Interviewer: The target is the NERD domain-containing protein from Massilia sp. YMA4.

Target sequence: MNDWFSRHLLPYVAICQAPGSFAPLFRGAVKRPDFLMLVEGVGLLAIDAKNKKCSHGFTLELETELKKAVAFERLFRLPLWYAFSDCDAGMDGWYRISALKAVEVGMTRTATDSKLAFLAIELKHFEHIRIPADLAKLYTHRAGRYERLRDLGG

Starting minibinder: GREARRRFADRHPDIGYDELEEIADLARGMDPDELAAFRAEVPDFFAAIFALRNGISGEWPEVMAAARRNPELARLVRERAEDLVELLASQ

The two are predicted to dock like this:
Amino acid sequence: MNDWFSRHLLPYVAICQAPGSFAPLFRGAVKRPDFLMLVEGVGLLAIDAKNKKCSHGFTLELETELKKAVAFERLFRLPLWYAFSDCDAGMDGWYRISALKAVEVGMTRTATDSKLAFLAIELKHFEHIRIPADLAKLYTHRAGRYERLRDLGG
Amino acid sequence: GREARRRFADRHPDIGYDELEEIADLARGMDPDELAAFRAEVPDFFAAIFALRNGISGEWPEVMAAARRNPELARLVRERAEDLVELLASQ
Repeated sequence: MNDWFSRHLLPYVAICQAPGSFAPLFRGAVKRPDFLMLVEGVGLLAIDAKNKKCSHGFTLELETELKKAVAFERLFRLPLWYAFSDCDAGMDGWYRISALKAVEVGMTRTATDSKLAFLAIELKHFEHIRIPADLAKLYTHRAGRYERLRDLGG
Repeated sequence: GREARRRFADRHPDIGYDELEEIADLARGMDPDELAAFRAEVPDFFAAIFALRNGISGEWPEVMAAARRNPELARLVRERAEDLVELLASQ
């Protein structure tokens, strides 16, 4: 993921992942994201990168992922996006879903071996990010108007 | 308690009171070692947030070094992140 950000000259901070640099609270109660990123037209947000096999979408565990992501958003007042790479398809392009959208559209399932609850999320609910312009898809058609409105106000 | 949370909210109006109560519940569940590690990490995380907002980006060691050289970012970290950590520790 950070190679993709660097190749496209995107403003980001790669969060330190060394075990001694972050508290058990970040491991136990609050999600530690992999990146902070500043997306033009969207703002400052956090990214948690996942490299998984895509079979018809992706999965997220409720207790170990999504609850901690919500805790992160409340503590730091930043949106968190999950960034999925298909481990079978290589490193180009990735699928984005916000933690809020994942909770909204995911189907709750129980793992047969661990008995842990997880969300199964169909691929259609993700945004496919191939180029930097795709990061602001919610704002792509309106980014120019938003900038012009800001200019008129200033 | 509740009084401390209200004083914090007055100094940091961008954090909702209900969210402070939820976060305080998390802090009450921490042992002393977890809380101490959390105290060490939160200021650096806010330093990264403030650095990115001020056009400083990249890998963690480079961002932390640049943030430490910037007295204004160090002040912002102290005013926000250390207040939050002290509030959580007082719950």

Designer: Every structure and binding effect here is a computed prediction, not a measurement.

Interviewer: What happens to binding when the binder carries L to Y at position 52 and V to I at position 63?

Designer: It probably deteriorates sharply, and no reliable complex emerges. Binder L52, in helix 3, nestles among target P11, Y12, V13, L36, M37, L38 and L44, while V63, in helix 4, meets target V13. Tyrosine may be too bulky for that pocket, though either mutation could be responsible.

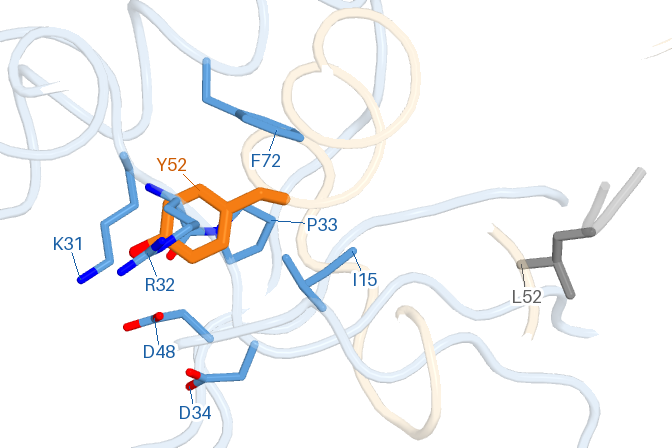
L to Y at position 52, overlaid on the earlier pose near target I15, P33 and F72, with the old side chain gray, the new orange and target residues blue. The close-ups each come from a single predicted structure, whose polar contacts are dashed; only those that persist from model to model count as bonds in the text.

Interviewer: Do L to K at position 26 and L to E at position 52 hurt or help?

Designer: They are predicted to hurt badly, leaving the pose uncertain. Binder L26, in helix 2, only grazes target A29, V30 and A71. Burying a charge in the greasy pocket around binder position 52 is the likelier problem, although the lysine may contribute.

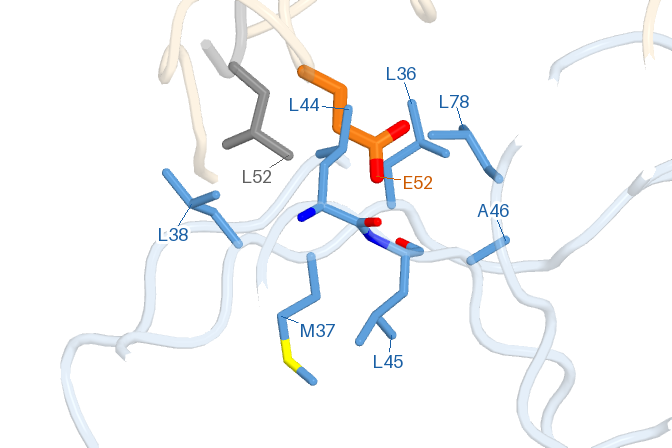
L to E at position 52, overlaid on the earlier pose beside target L36, L38 and L44.

Interviewer: Would E to Y at position 22 with F to V at position 45 make a stronger or weaker candidate?

Designer: Much weaker, the prediction suggests, with no dependable pose. Binder E22 forms a salt bridge with target R74, and binder F45 fills a hydrophobic patch of target I15, P33, L36, F72 and F76. Tyrosine removes the charge, and valine probably leaves a cavity.

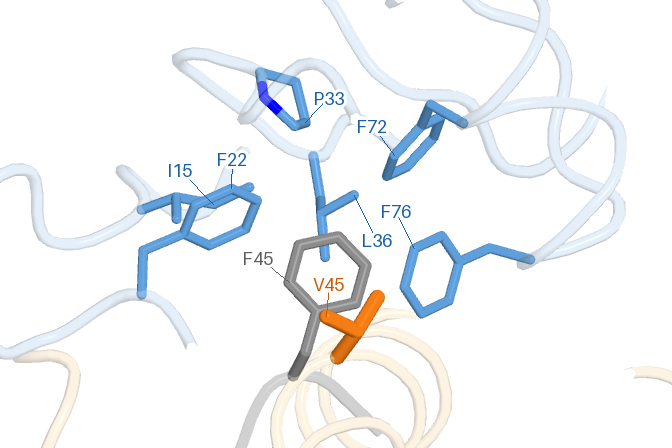
F to V at position 45, with target I15, P33, F72 and F76.

Interviewer: Should E to M at position 41 with R to S at position 53 bind worse than the best design so far?

Designer: Yes, it is expected to bind worse. Both sit in helix 3. Binder E41 hydrogen-bonds to the backbone of target F22 and A23; methionine gives that up while packing against target F22, L25, F26 and F76. Serine loses binder R53's contact with target L44. The added packing apparently fails to cover the losses.

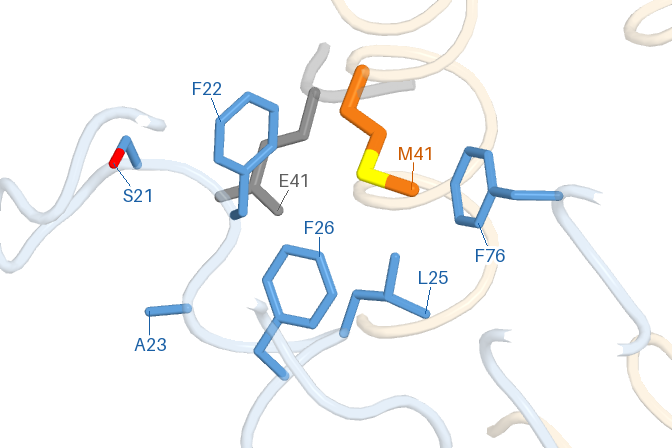
E to M at position 41, with target F22, A23, L25 and F26.

Interviewer: What follows from G to W at position 16 and E to L at position 41?

Designer: Decline, as modelled. Binder position 16, in a loop, makes no lasting target contact either way. Leucine rests against target F22, L25 and F26 but cannot make glutamate's hydrogen bonds. That again suggests a polar role for binder position 41, though tryptophan could also strain the loop.

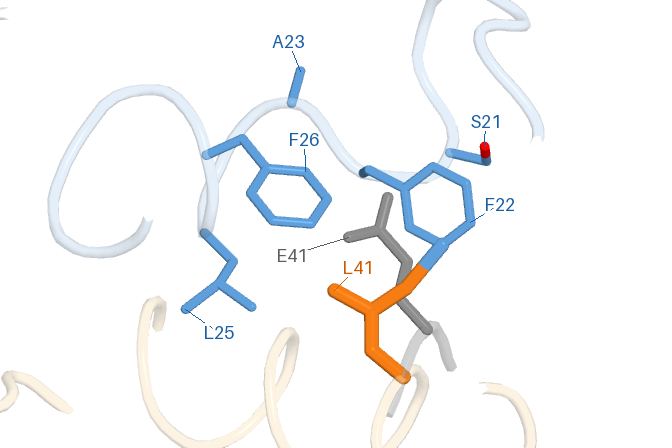
E to L at position 41, with target F22, L25 and F26.

Interviewer: Is E to L at position 19 with A to R at position 48 a gain, a loss or neutral?

Designer: A large predicted loss, without a trustworthy pose. Binder E19, in helix 2, pairs with the charge of target R77, which leucine cannot do. Binder A48, in helix 3, brushes target V13 and L36, a nonpolar spot where a long, charged arginine may not fit.

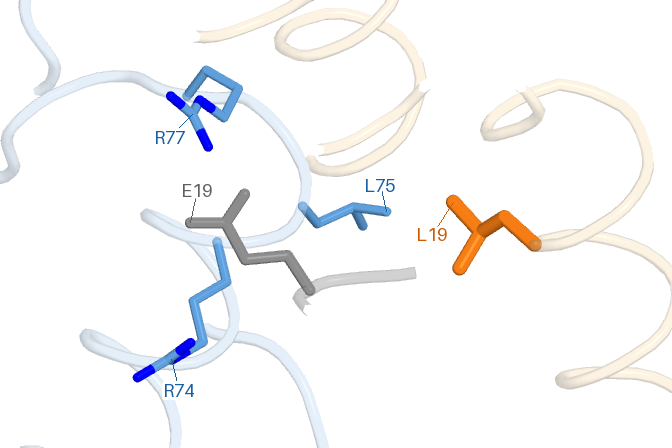
E to L at position 19, overlaid on the earlier pose near target R74 and R77.

Interviewer: How does binding respond to L to N at position 26 and A to Q at position 48?

Designer: It probably deteriorates greatly, and the binder has no clear placement. Both original residues lightly touch nonpolar target side chains. The new amides may shed water there without finding hydrogen-bond partners.

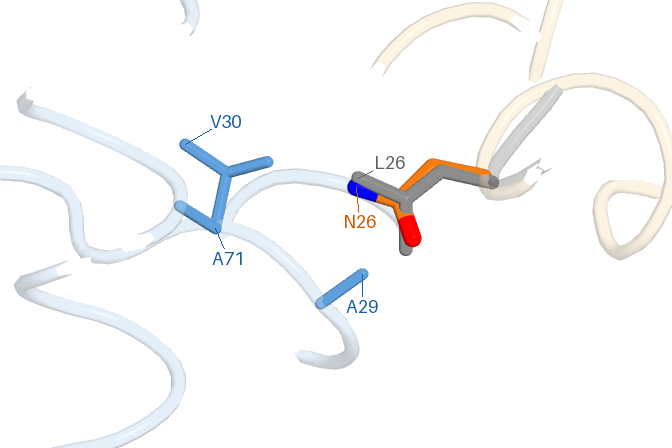
L to N at position 26, overlaid on the earlier pose near target A29, V30 and A71.

Interviewer: Say whether F to T at position 38 with A to I at position 48 hurts or helps.

Designer: It hurts severely in the prediction, with no convincing complex. Binder F38, in helix 3, lies against target L25 and L75, and threonine offers far less surface. Even a hydrophobic replacement for binder A48 accompanies a loss, so space may be tight there, though that mutation never appears alone.

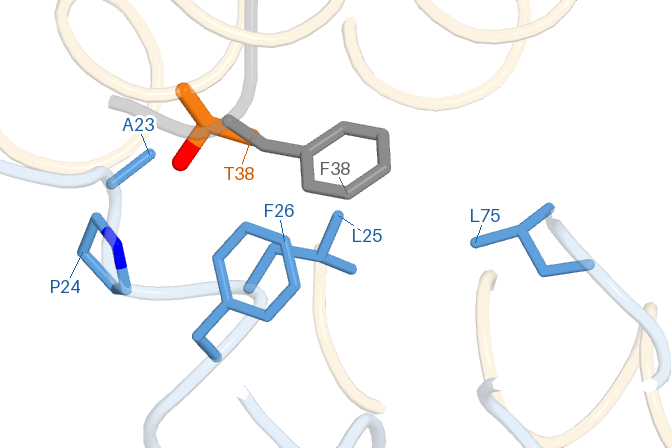
F to T at position 38, with target L25, F26 and L75.

Interviewer: Is the candidate stronger or weaker with L to V at both positions 26 and 88?

Designer: Stronger, by prediction, and it becomes the best design so far. Where leucine made only glancing contact, binder V26 packs against target A71, R74 and L75. Binder V88, in helix 5, newly skims target L75. Binder E22 switches its salt bridge from target R74 to R77, and binder I23 also reaches R77. The shorter valine may let helix 2 settle closer, but the two mutations share the credit.

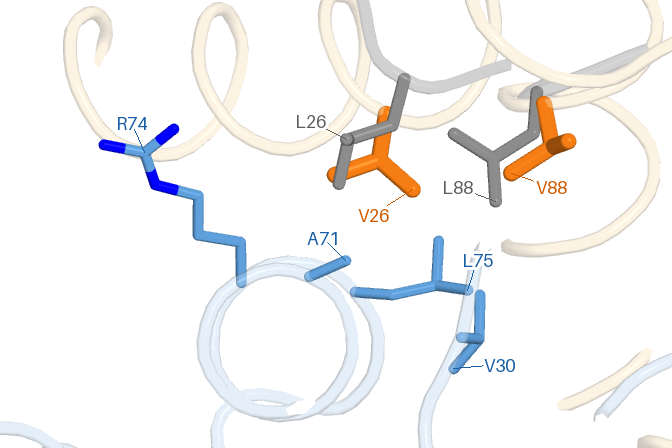
L to V at positions 26 and 88, with the old binder overlaid on the new pose near target A71, R74 and L75.

Interviewer: With those valines kept, should F to I at position 38 and F to N at position 45 bind worse?

Designer: Yes, far worse is the expectation, and the pose is unresolved. The binder loses the rings covering target L25 and L75 and the patch around target F72. Isoleucine is smaller and asparagine is polar, so both patches are probably left poorly filled.

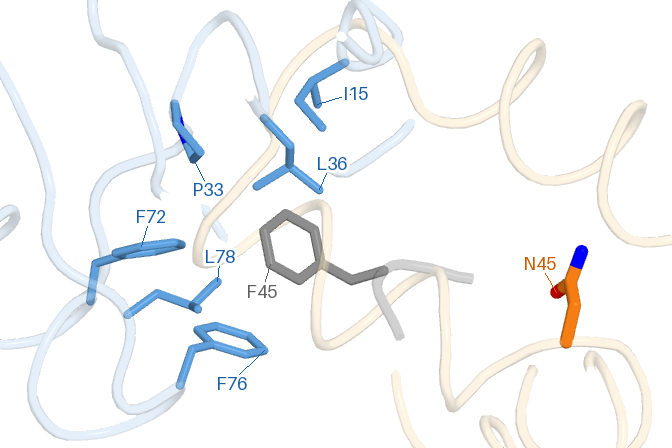
F to N at position 45, overlaid on the earlier pose near target I15, F72 and F76.

Interviewer: Briefly, what is the consequence of E to I at position 41 and V to P at position 88?

Designer: Steep predicted decline, with no credible pose. Binder E41 now simply leans on target F22, so lost hydrogen bonds don't explain this. Branched isoleucine may fit poorly, or proline may disrupt helix 5.

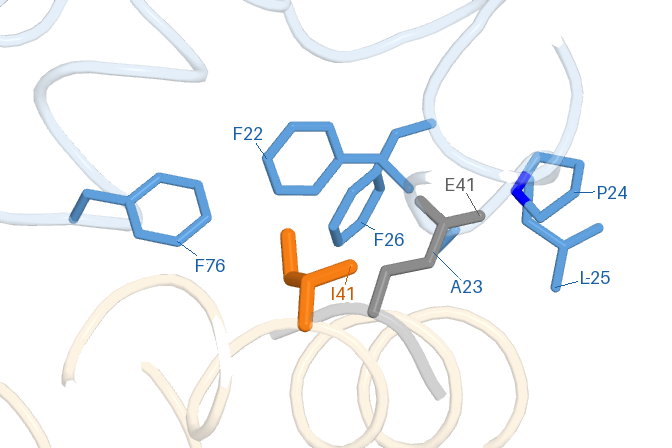
E to I at position 41, with target F22, L25 and F26.

Interviewer: How would you label F to M at position 38 with W to I at position 60: gain, loss or neutral?

Designer: A heavy computed loss, with no settled placement. Binder W60, in helix 4, spreads across target V13, I15, C16 and F22. Both replacements stay hydrophobic, so the size and flat shape of these binder rings may matter.

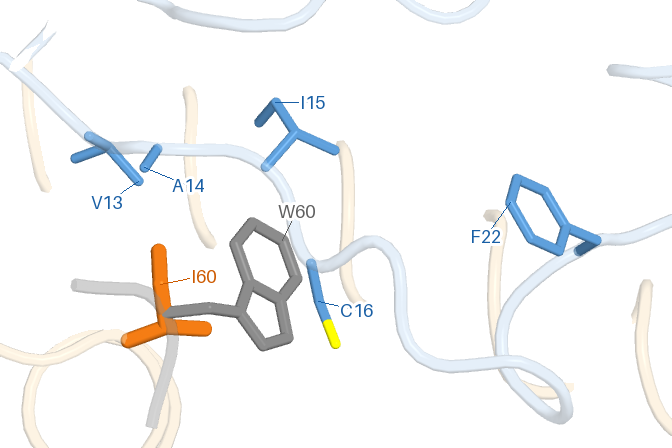
W to I at position 60, with target V13, I15, C16 and F22.

Interviewer: What do G to A at position 29 and F to L at position 46 do to binding?

Designer: Binding probably improves, making this the best design so far. Binder position 29 stays clear of the target, but alanine may steady helix 2. In helix 3, binder L46 only grazes target F76, where phenylalanine packed against it. Meanwhile binder A37 moves from target P24 and L25 to F26 and R27, and binder F38 gains target F26. That rearrangement may help, though neither mutation is isolated.

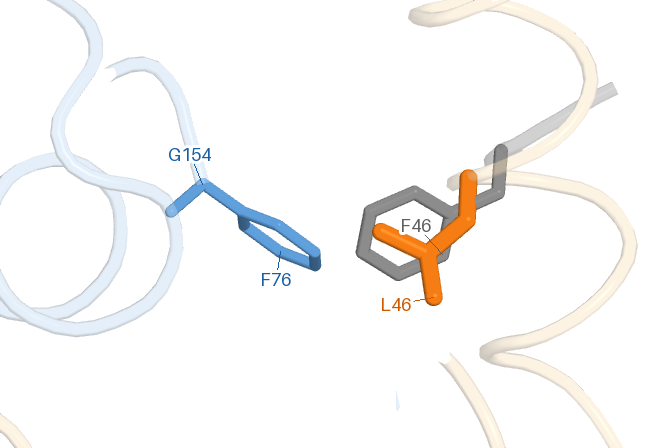
F to L at position 46, with target F76 and G154.

Interviewer: Carrying those forward, do A to G at position 27 and E to P at position 59 hurt or help?

Designer: They are expected to hurt. Binder E59, in a loop, hydrogen-bonds to target N2; proline loses that and just brushes target A14. Binder position 27 has no lasting target contact, but glycine may loosen helix 2, and neighbouring V26 loses target R74.

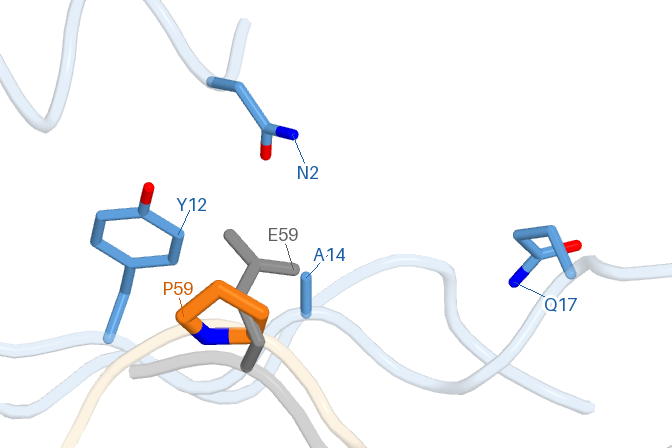
E to P at position 59, with target N2, Y12 and A14.

Interviewer: Would F to Y at position 38 with R to Y at position 80 be stronger or weaker?

Designer: Far weaker, as modelled. Binder F38 contacts target F26 and L75, whereas tyrosine meets L25, L75 and F76. Binder E41 loses its hydrogen bond to the target F26 backbone, and binder position 80, in helix 5, loses a faint contact with target G154. The added hydroxyl may unsettle the target loop, but these shifts don't fully explain so large a drop.

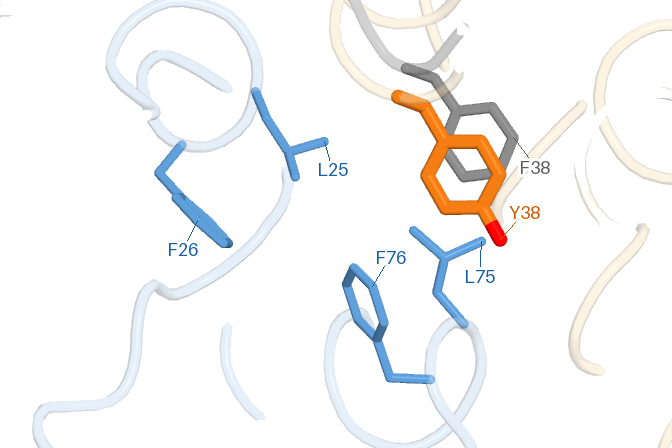
F to Y at position 38, with target L25, F26, L75 and F76.

Interviewer: Which design is best overall?

Designer: The one with L to V at positions 26 and 88, G to A at position 29 and F to L at position 46. It is predicted to bind far better than the start, with a confidently modelled interface.

Final sequence: GREARRRFADRHPDIGYDELEEIADVARAMDPDELAAFRAEVPDFLAAIFALRNGISGEWPEVMAAARRNPELARLVRERAEDLVELVASQ

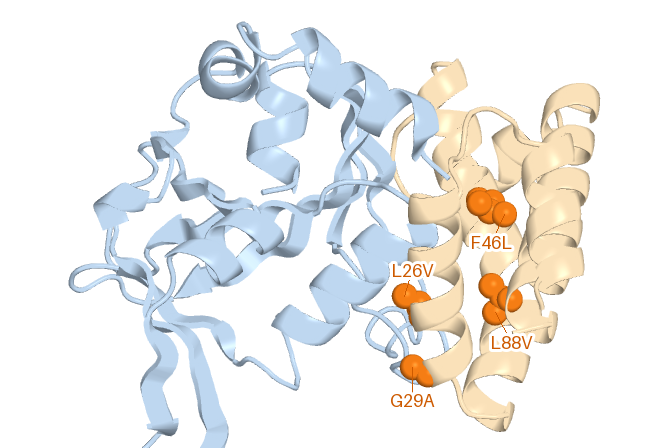
The final complex, with the target pale blue, the binder pale orange and the changed side chains as orange spheres.

Interviewer: What does this target want from a binder?

Designer: The predictions favor a closely fitted hydrophobic face: binder L52 in the pocket around target L36, L38 and L44, F45 against target F72 and F76, F38 against target F26 and L75, and W60 over target V13 and I15. They also favor a compact valine at binder position 26 and a small alanine at 48.

Around that core, they favor binder E22 pairing with target R77, E41 hydrogen-bonding to the target F26 backbone, and E59 reaching target N2. The binder's G58 and W60 make backbone hydrogen bonds with the target strand spanning Y12 to A14.

They disfavor shrinking those aromatic anchors, putting polar groups into the hydrophobic face, enlarging binder positions 48 or 52, and making position 41 greasy. Because every round pairs mutations, each single-position preference remains an inference.